A nanobody against a Rhodocyclaceae helix-turn-helix regulator

The starting design is a nanobody that lays its three binding loops against the helices of a helix-turn-helix transcriptional regulator from Rhodocyclaceae. All structures and effects on binding described here are computed, not measured. Residues are numbered sequentially along each chain, not by an antibody scheme.

Target: MNQTTANNRKSKHNRSPLSLEALYHYRRALGENQSKFWGRFGVTQSGGSRYENGREVPEPTQLLLALRHLGRIDDADLSAARKYLARSARKGA

Starting design: EVQLVESGGGLVQAGESLRLSCAASGSTEGIIIYGWYRQPPGKQREGVAAIAIDGSTNYAESVKGRFAISKANAKNTVYLQMNSLRPEDTAVYYCKVDDLFSGYWGQGTQVTVSS

Predicted structure:
Amino acid sequence: MNQTTANNRKSKHNRSPLSLEALYHYRRALGENQSKFWGRFGVTQSGGSRYENGREVPEPTQLLLALRHLGRIDDADLSAARKYLARSARKGA
Amino acid sequence: EVQLVESGGGLVQAGESLRLSCAASGSTEGIIIYGWYRQPPGKQREGVAAIAIDGSTNYAESVKGRFAISKANAKNTVYLQMNSLRPEDTAVYYCKVDDLFSGYWGQGTQVTVSS
């Protein structure tokens, strides 16, 4: 019952649609190390390094990357969201 | 969406030069990598040269020292300067660009190098 589609495409490799070669050069063009670049998305340096080396990027992280790439959100938006979450996580009893 | 228009192909004699152009239009601000690929007759498409927005370039070994990729930022145009052409460089040459999530291909331009 397996259908072998004639066309080979990125989504058919059960991998993220994110272009890993472009991702590396995208970060490099910003002049940012992995800690700074990935930290804005809540990803550790080691997590970001693994993504750049082929580990599948989770869809929520892909969506944030896409929204920022498209200019729909900026670094101030991401910072505000992280600040809100940090305040929400800290609650007095 | 990005649209690509290649130009500059044609018939030349071995040893001559040719410059290919690829003009990008549409949502070009997100392009990260500009590249040239070629498909020789009866063979698979192969990478020729690429230039990334961080300035990195890469070339197929068979074209190093003879071909040069460059980009005119103000025109959203990438060029392939092909010097010392050989009959084995005969192929359909394709422009490709990559943004973060998608790749876009041109329709191709024929380059034929006669002996």

The binder's CDR1 residues Ile32 and Ile33 cover the target's Glu21, Ala22, His25 and Tyr26. In CDR2, Ala52, Ile53 and Asp54 meet the target's His25, Arg28 and Ala29. In CDR3, Leu100 rests on the target's Tyr26 and His69, and Phe101 on its Leu65. Replacements are always in the binder, and each trial is compared with the reference, the best design up to that point.

Trial 1 makes T57I in CDR2 and D98L in CDR3, where neither old residue steadily touches the target. With both in place, the binder is predicted to bind better, and they are carried forward. The pose shifts: Leu98 grazes the target's Ser19 and Glu21, the binder's Gly30 and Ile32 reach the target's His69, and Ile57 stays out of contact. Removing a negative charge near Glu21 may help, though neither replacement is tested alone.

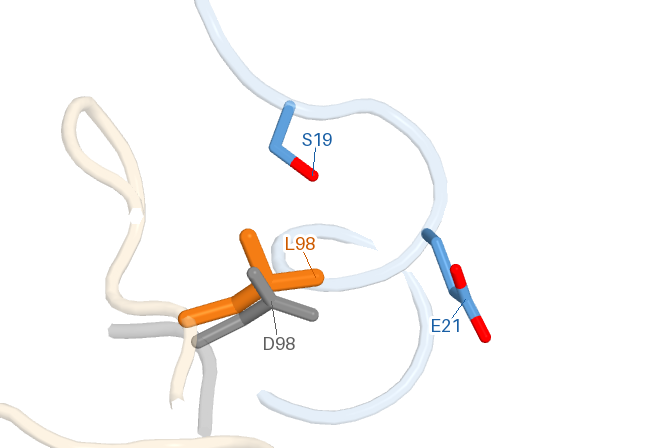
D98L beside the target's Ser19 and Glu21, with the old side chain gray, the new one orange and target residues blue. The close-ups each come from a single predicted structure, whose polar contacts are dashed; the text counts only contacts that most of the models share.

Trial 2 combines I53R, D54P and S102A. Ile53 packs on the target's Ala29, Asp54 forms a hydrogen bond with His25 and a salt bridge with Arg28, and Ser102 brushes Ser16. According to the model, the set likely diminishes binding greatly. No reliable pose emerges. Losing the acid while adding a positive charge near Arg28 is a plausible cause.

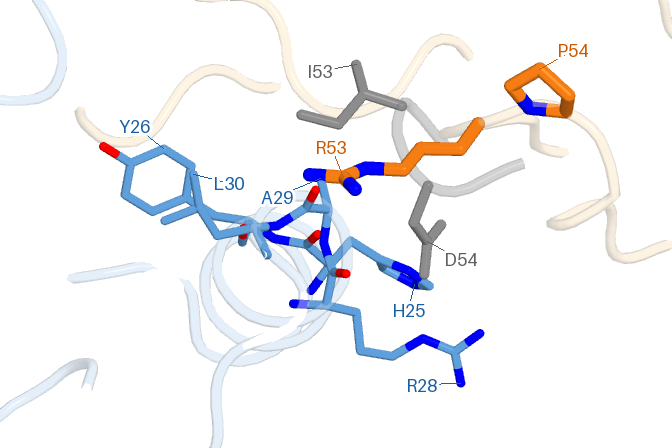
D54P and I53R, overlaid on the earlier pose, near the target's His25, Arg28 and Ala29.

Trial 3 pairs I32Y with A52N. Ile32 lies against the target's Ala22, His25, Tyr26 and His69, and Ala52 against His25. The modelled association seems to deteriorate. Tyr32 gains hydrogen bonds to the target backbone, but the pose moves, Asn52 leaves His25, and Asp54 loses its hydrogen bond there. The larger side chains may push CDR2 out of position.

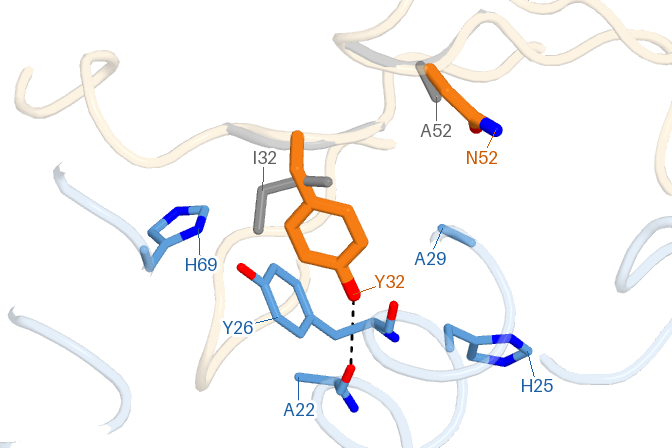
I32Y and A52N near the target's Ala22, His25, Tyr26, Ala29 and His69, with the old binder overlaid on the new pose.

Trial 4 makes I32Q and F101N. Ile32 sits as before, while Phe101 covers the target's Leu18, Gln62, Leu65 and Ala66. The pair is predicted to reduce affinity sharply. The binder has no dependable placement, probably because polar amides are poor substitutes on these largely nonpolar patches.

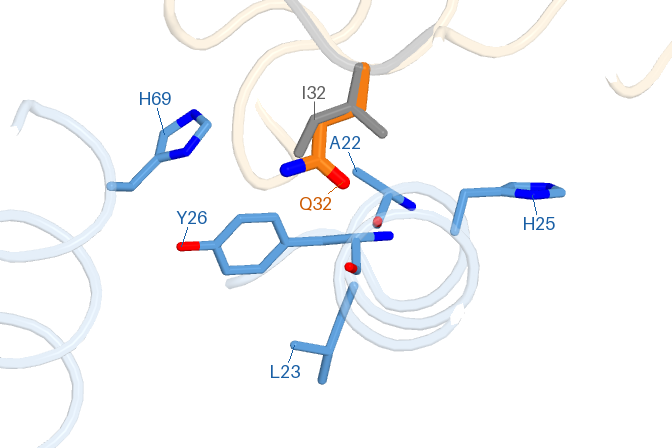
I32Q, overlaid on the earlier pose, among the target's Ala22, Leu23, His25, Tyr26 and His69.

Trial 5 introduces G30A and L100Q. The Gly30 backbone hydrogen-bonds to the target's His69, and Leu100 nestles among Leu18, Ala22, Leu23, Tyr26 and His69. In silico, this looks like a large downgrade. Ala30 loses its hydrogen bond, and Gln100 keeps only a backbone bond to Ser19 and packing on Leu23. That hydrophobic pocket appears to suit leucine better than an amide.

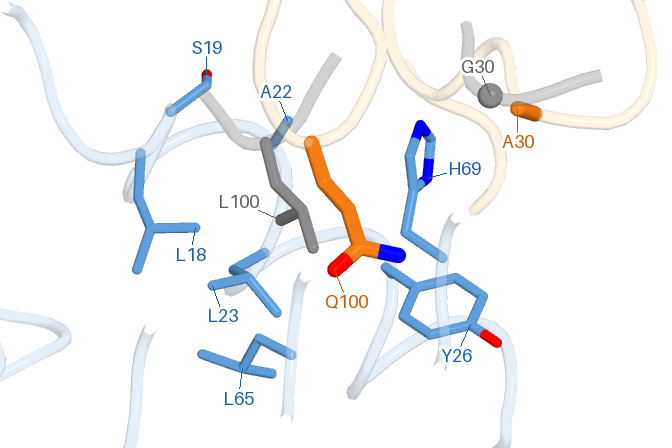
L100Q and G30A with the target's Leu18, Ala22, Leu23, Tyr26 and His69.

Trial 6 makes E29S, S56A and G103Q. The binder's Glu29 and Gly103 have no steady contact, and Ser56 grazes the target's His25 and Arg28. With these in place, the modelled binder plausibly binds better, and it becomes the reference. Ser29 remains free, Ala56 brushes His25, and Gln103 approaches the target's His13, Asn14 and Ser16. Asp99 now hydrogen-bonds to His69, and Phe101 pairs its backbone with that of Ser16. A better-seated CDR3 may explain the gain.

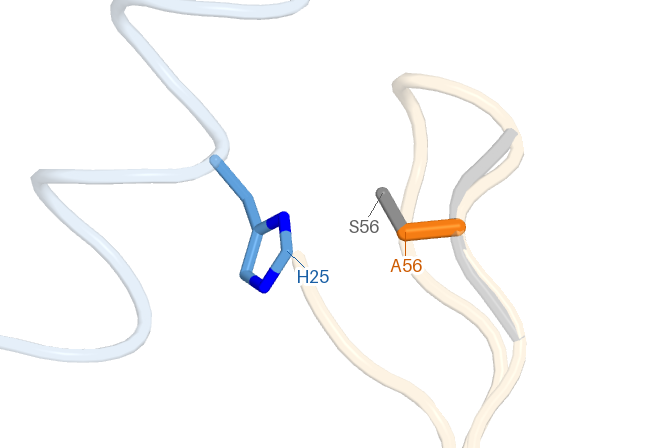
S56A beside the target's His25, with the old binder overlaid on the new pose.

Trial 7 applies I53S and D54A, altering the residues that grip the target's His25, Arg28 and Ala29. The model indicates that this likely weakens binding severely. Ser53 loses contact, and Ala54 touches only Ala29. The salt bridge, the hydrogen bond and the isoleucine's packing vanish together, so their shares cannot be separated.

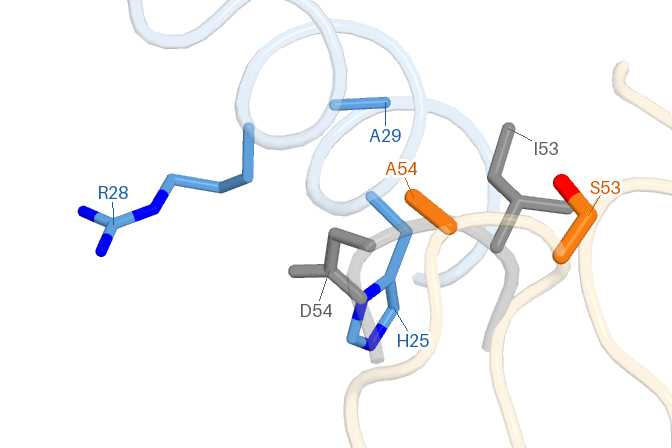
D54A and I53S facing the target's His25, Arg28 and Ala29.

Trial 8 combines D54N, Q103E and Y104F. Asp54 engages the target's His25 and Arg28, Gln103 skims His13, Asn14 and Ser16, and Tyr104 packs on His13. The predicted association appears to weaken. Asn54 still packs on Arg28 and Ala29 but makes neither polar link, suggesting that charge matters as well as shape. Glu103 and Phe104 also lose contact, and the Phe101 backbone bond to Ser16 breaks.

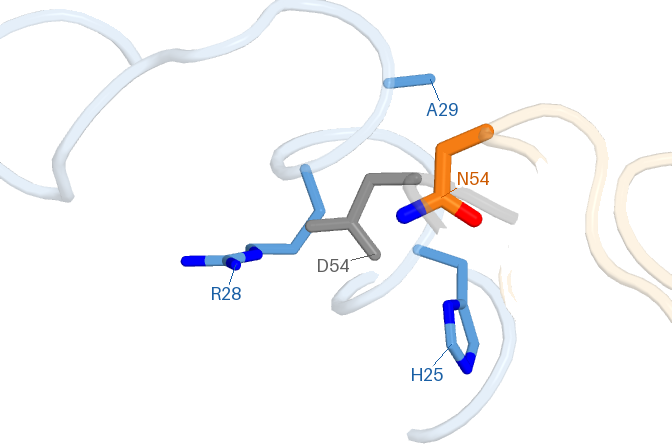
D54N beside the target's His25, Arg28 and Ala29.

Trial 9 makes I33T and L98F. Ile33 packs on the target's Glu21 and His25, and Leu98 lightly touches Ser19, Glu21 and Ala22. Affinity is predicted to fall far below that of the reference. No trustworthy pose is found. Threonine may offer too little nonpolar surface, or the phenyl ring may crowd the start of the helix.

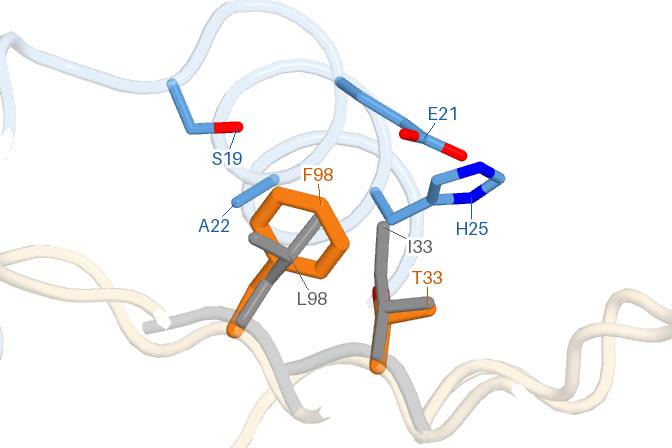
I33T and L98F, overlaid on the earlier pose, near the target's Ser19, Glu21, Ala22 and His25.

Trial 10 pairs A56S with L100T. Ala56 brushes the target's His25, and Leu100 fills the pocket between Leu18 and Tyr26. By computation, this looks like a major step down. Ser56 makes only glancing contact, while Thr100 keeps its backbone bond to Ser19 but none of the packing. The pose shifts and CDR1 lets go of His69. Threonine is probably too short and polar for the pocket.

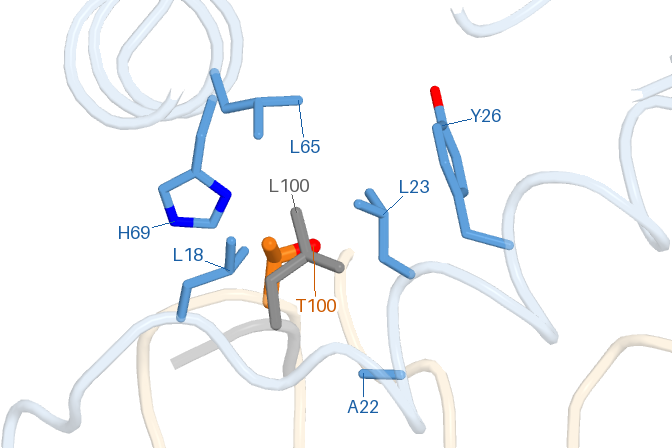
L100T among the target's Leu18, Ala22, Leu23, Tyr26, Leu65 and His69.

Trial 11 makes A56S, L98D and Q103G, restoring starting residues where the reference only grazes the target, at His25, near Glu21 and near Asn14 respectively. The resulting binder is expected to bind worse. Asp98 and Gly103 make no steady contact, and in the shifted pose Leu100 leaves the target's Leu18 and Phe101 loses its bond to Ser16. Light contacts may therefore help position their neighbors.

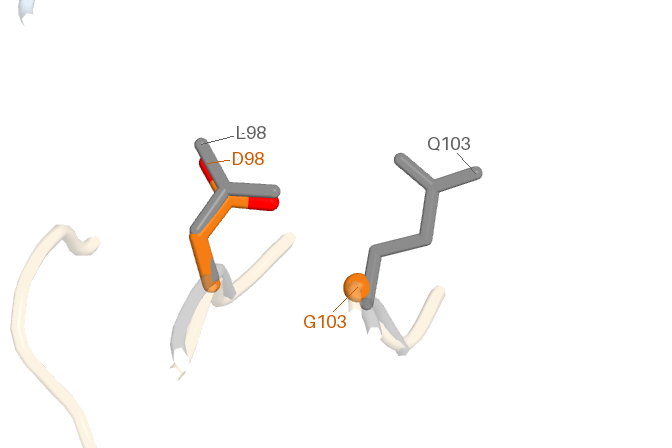
Q103G and L98D, with the old binder overlaid on the new pose and no target residue close enough to draw.

Trial 12 introduces A56D, F101Y and S102Y. Ala56 skims the target's His25, Phe101 packs on Leu18, Gln62 and Ala66, and Ser102 brushes Asn14 through Ser16. By the model's account, the set likely enhances binding, and it is carried forward. Asp56 packs on His25. Tyr101 hydrogen-bonds to Gln62 and spreads onto Arg15 and Pro17, while Tyr102 lies on Asn14 and Arg15. Tyrosine, with its ring and hydroxyl, may suit this partly polar surface, outweighing the loss of the Asp99 bond to His69.

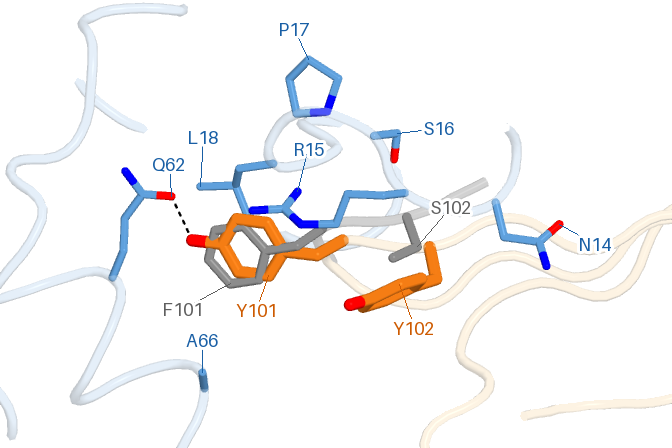
F101Y and S102Y with the target's Asn14 through Leu18, Gln62 and Ala66.

Trial 13 makes A52W and Y102I. Ala52 rests on the target's His25, and Tyr102 on Asn14 and Arg15. The computed association seems to worsen markedly. Trp52 still meets His25, but Ile102 touches nothing steadily, the pose moves, and Leu100 loses its backbone bond to Ser19. Like the earlier asparagine, tryptophan may be too large for position 52.

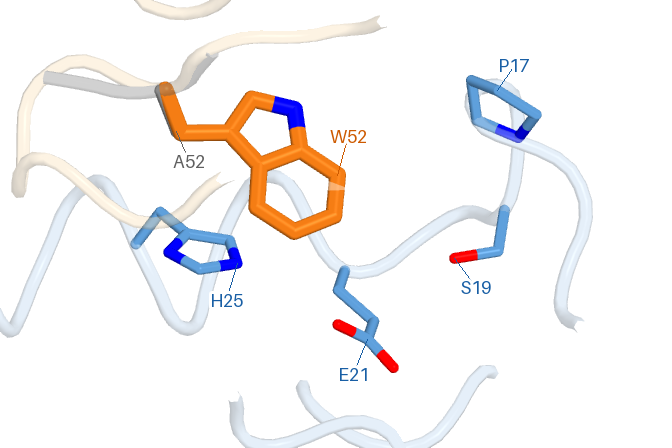
A52W near the target's Pro17, Ser19, Glu21 and His25, with the old binder overlaid on the new pose.

Trial 14 combines I53S, L98F and Q103E. Ile53 packs on the target's Ala29, Leu98 now packs on Ser19 and Ala22, and Gln103 pairs backbones with Asn14. The combination is predicted to lower affinity steeply. The pose is too uncertain for contacts to explain this. Each replacement has appeared in an earlier unfavorable set, but never alone.

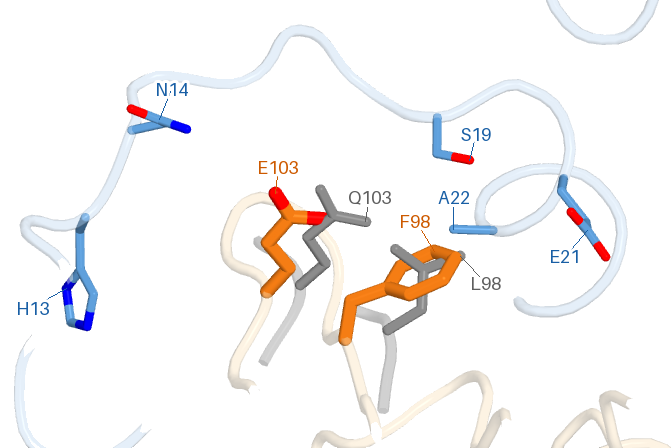
L98F and Q103E near the target's His13, Asn14, Ser19, Glu21 and Ala22.

Trial 15 applies I32A, D54V and Y104F. Ile32 spans the target's Ala22, His25, Tyr26 and His69, Asp54 holds His25 and Arg28, and Tyr104 packs on Asn14. In silico, the change looks like a severe setback. No credible pose remains, probably because CDR1 loses hydrophobic bulk just as CDR2 loses its salt bridge.

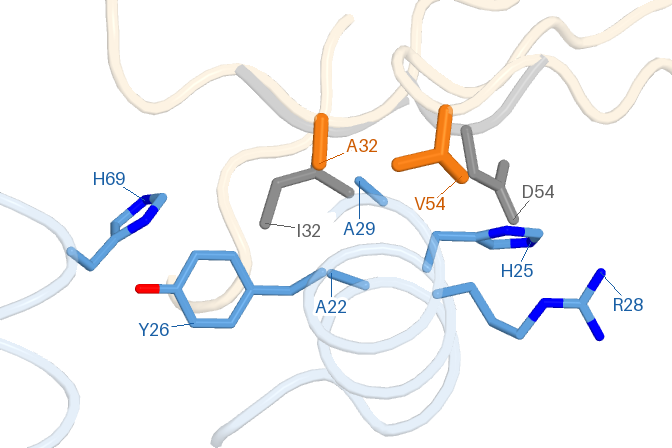
I32A and D54V, overlaid on the earlier pose, near the target's Ala22, His25, Tyr26, Arg28, Ala29 and His69.

Trial 16 makes D99N, Y102F and Y104V. Asp99 grazes the target's Ser19, Ala22 and His69, Tyr102 packs on Asn14 and Arg15, and Tyr104 on Asn14. With these in place, the binder is predicted to bind far worse. Asn99 keeps the same light contacts, but Phe102 and Val104 detach, and CDR1 leaves His69 as the pose shifts. The tyrosine hydroxyls may help seat this end of CDR3 on a polar stretch.

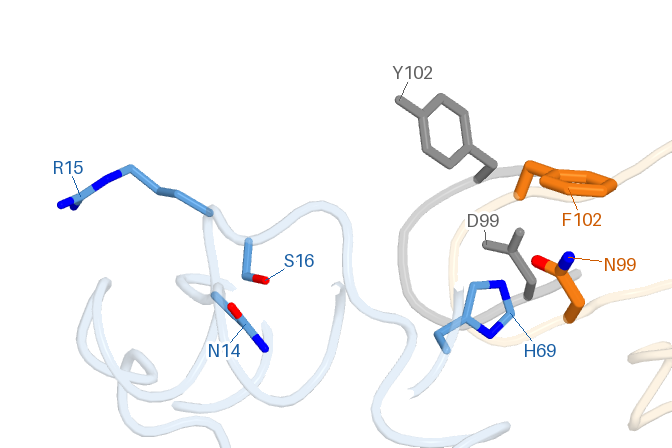
Y102F and D99N with the target's Asn14, Arg15, Ser16 and His69.

The best design overall is that of trial 12, carrying E29S, S56D, T57I, D98L, F101Y, S102Y and G103Q relative to the start. It is predicted to bind far better than the starting design, with a confidently modelled interface.

Final design: EVQLVESGGGLVQAGESLRLSCAASGSTSGIIIYGWYRQPPGKQREGVAAIAIDGDINYAESVKGRFAISKANAKNTVYLQMNSLRPEDTAVYYCKVLDLYYQYWGQGTQVTVSS

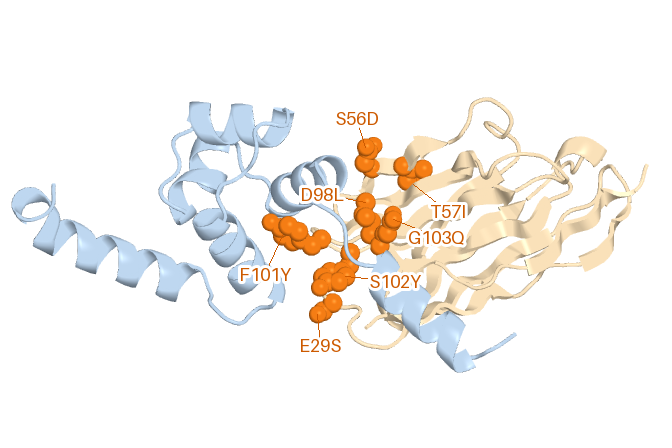
The final complex, with the target pale blue, the binder pale orange and side chains that differ from the start as orange spheres.

Although every trial changes several residues at once, the predictions consistently favor a hydrophobic center: binder Leu100 in the pocket lined by the target's Leu18, Ala22, Leu23, Tyr26 and His69, with Ile32, Ile33 and Leu98 alongside and Gly30 bonding to His69. In CDR2 they favor a small residue at 52, isoleucine at 53 against the target's Ala29, and aspartate at 54 to engage His25 and Arg28. Along the target's Asn14 to Leu18 stretch and Gln62, they favor tyrosines at binder positions 101, 102 and 104 and glutamine at 103, supported by backbone pairing. They argue against polar or shortened side chains at 32, 33 and 100, added bulk at 32, 52 and 98, an acid at 98 or 103, and loss of the negative charge at 54.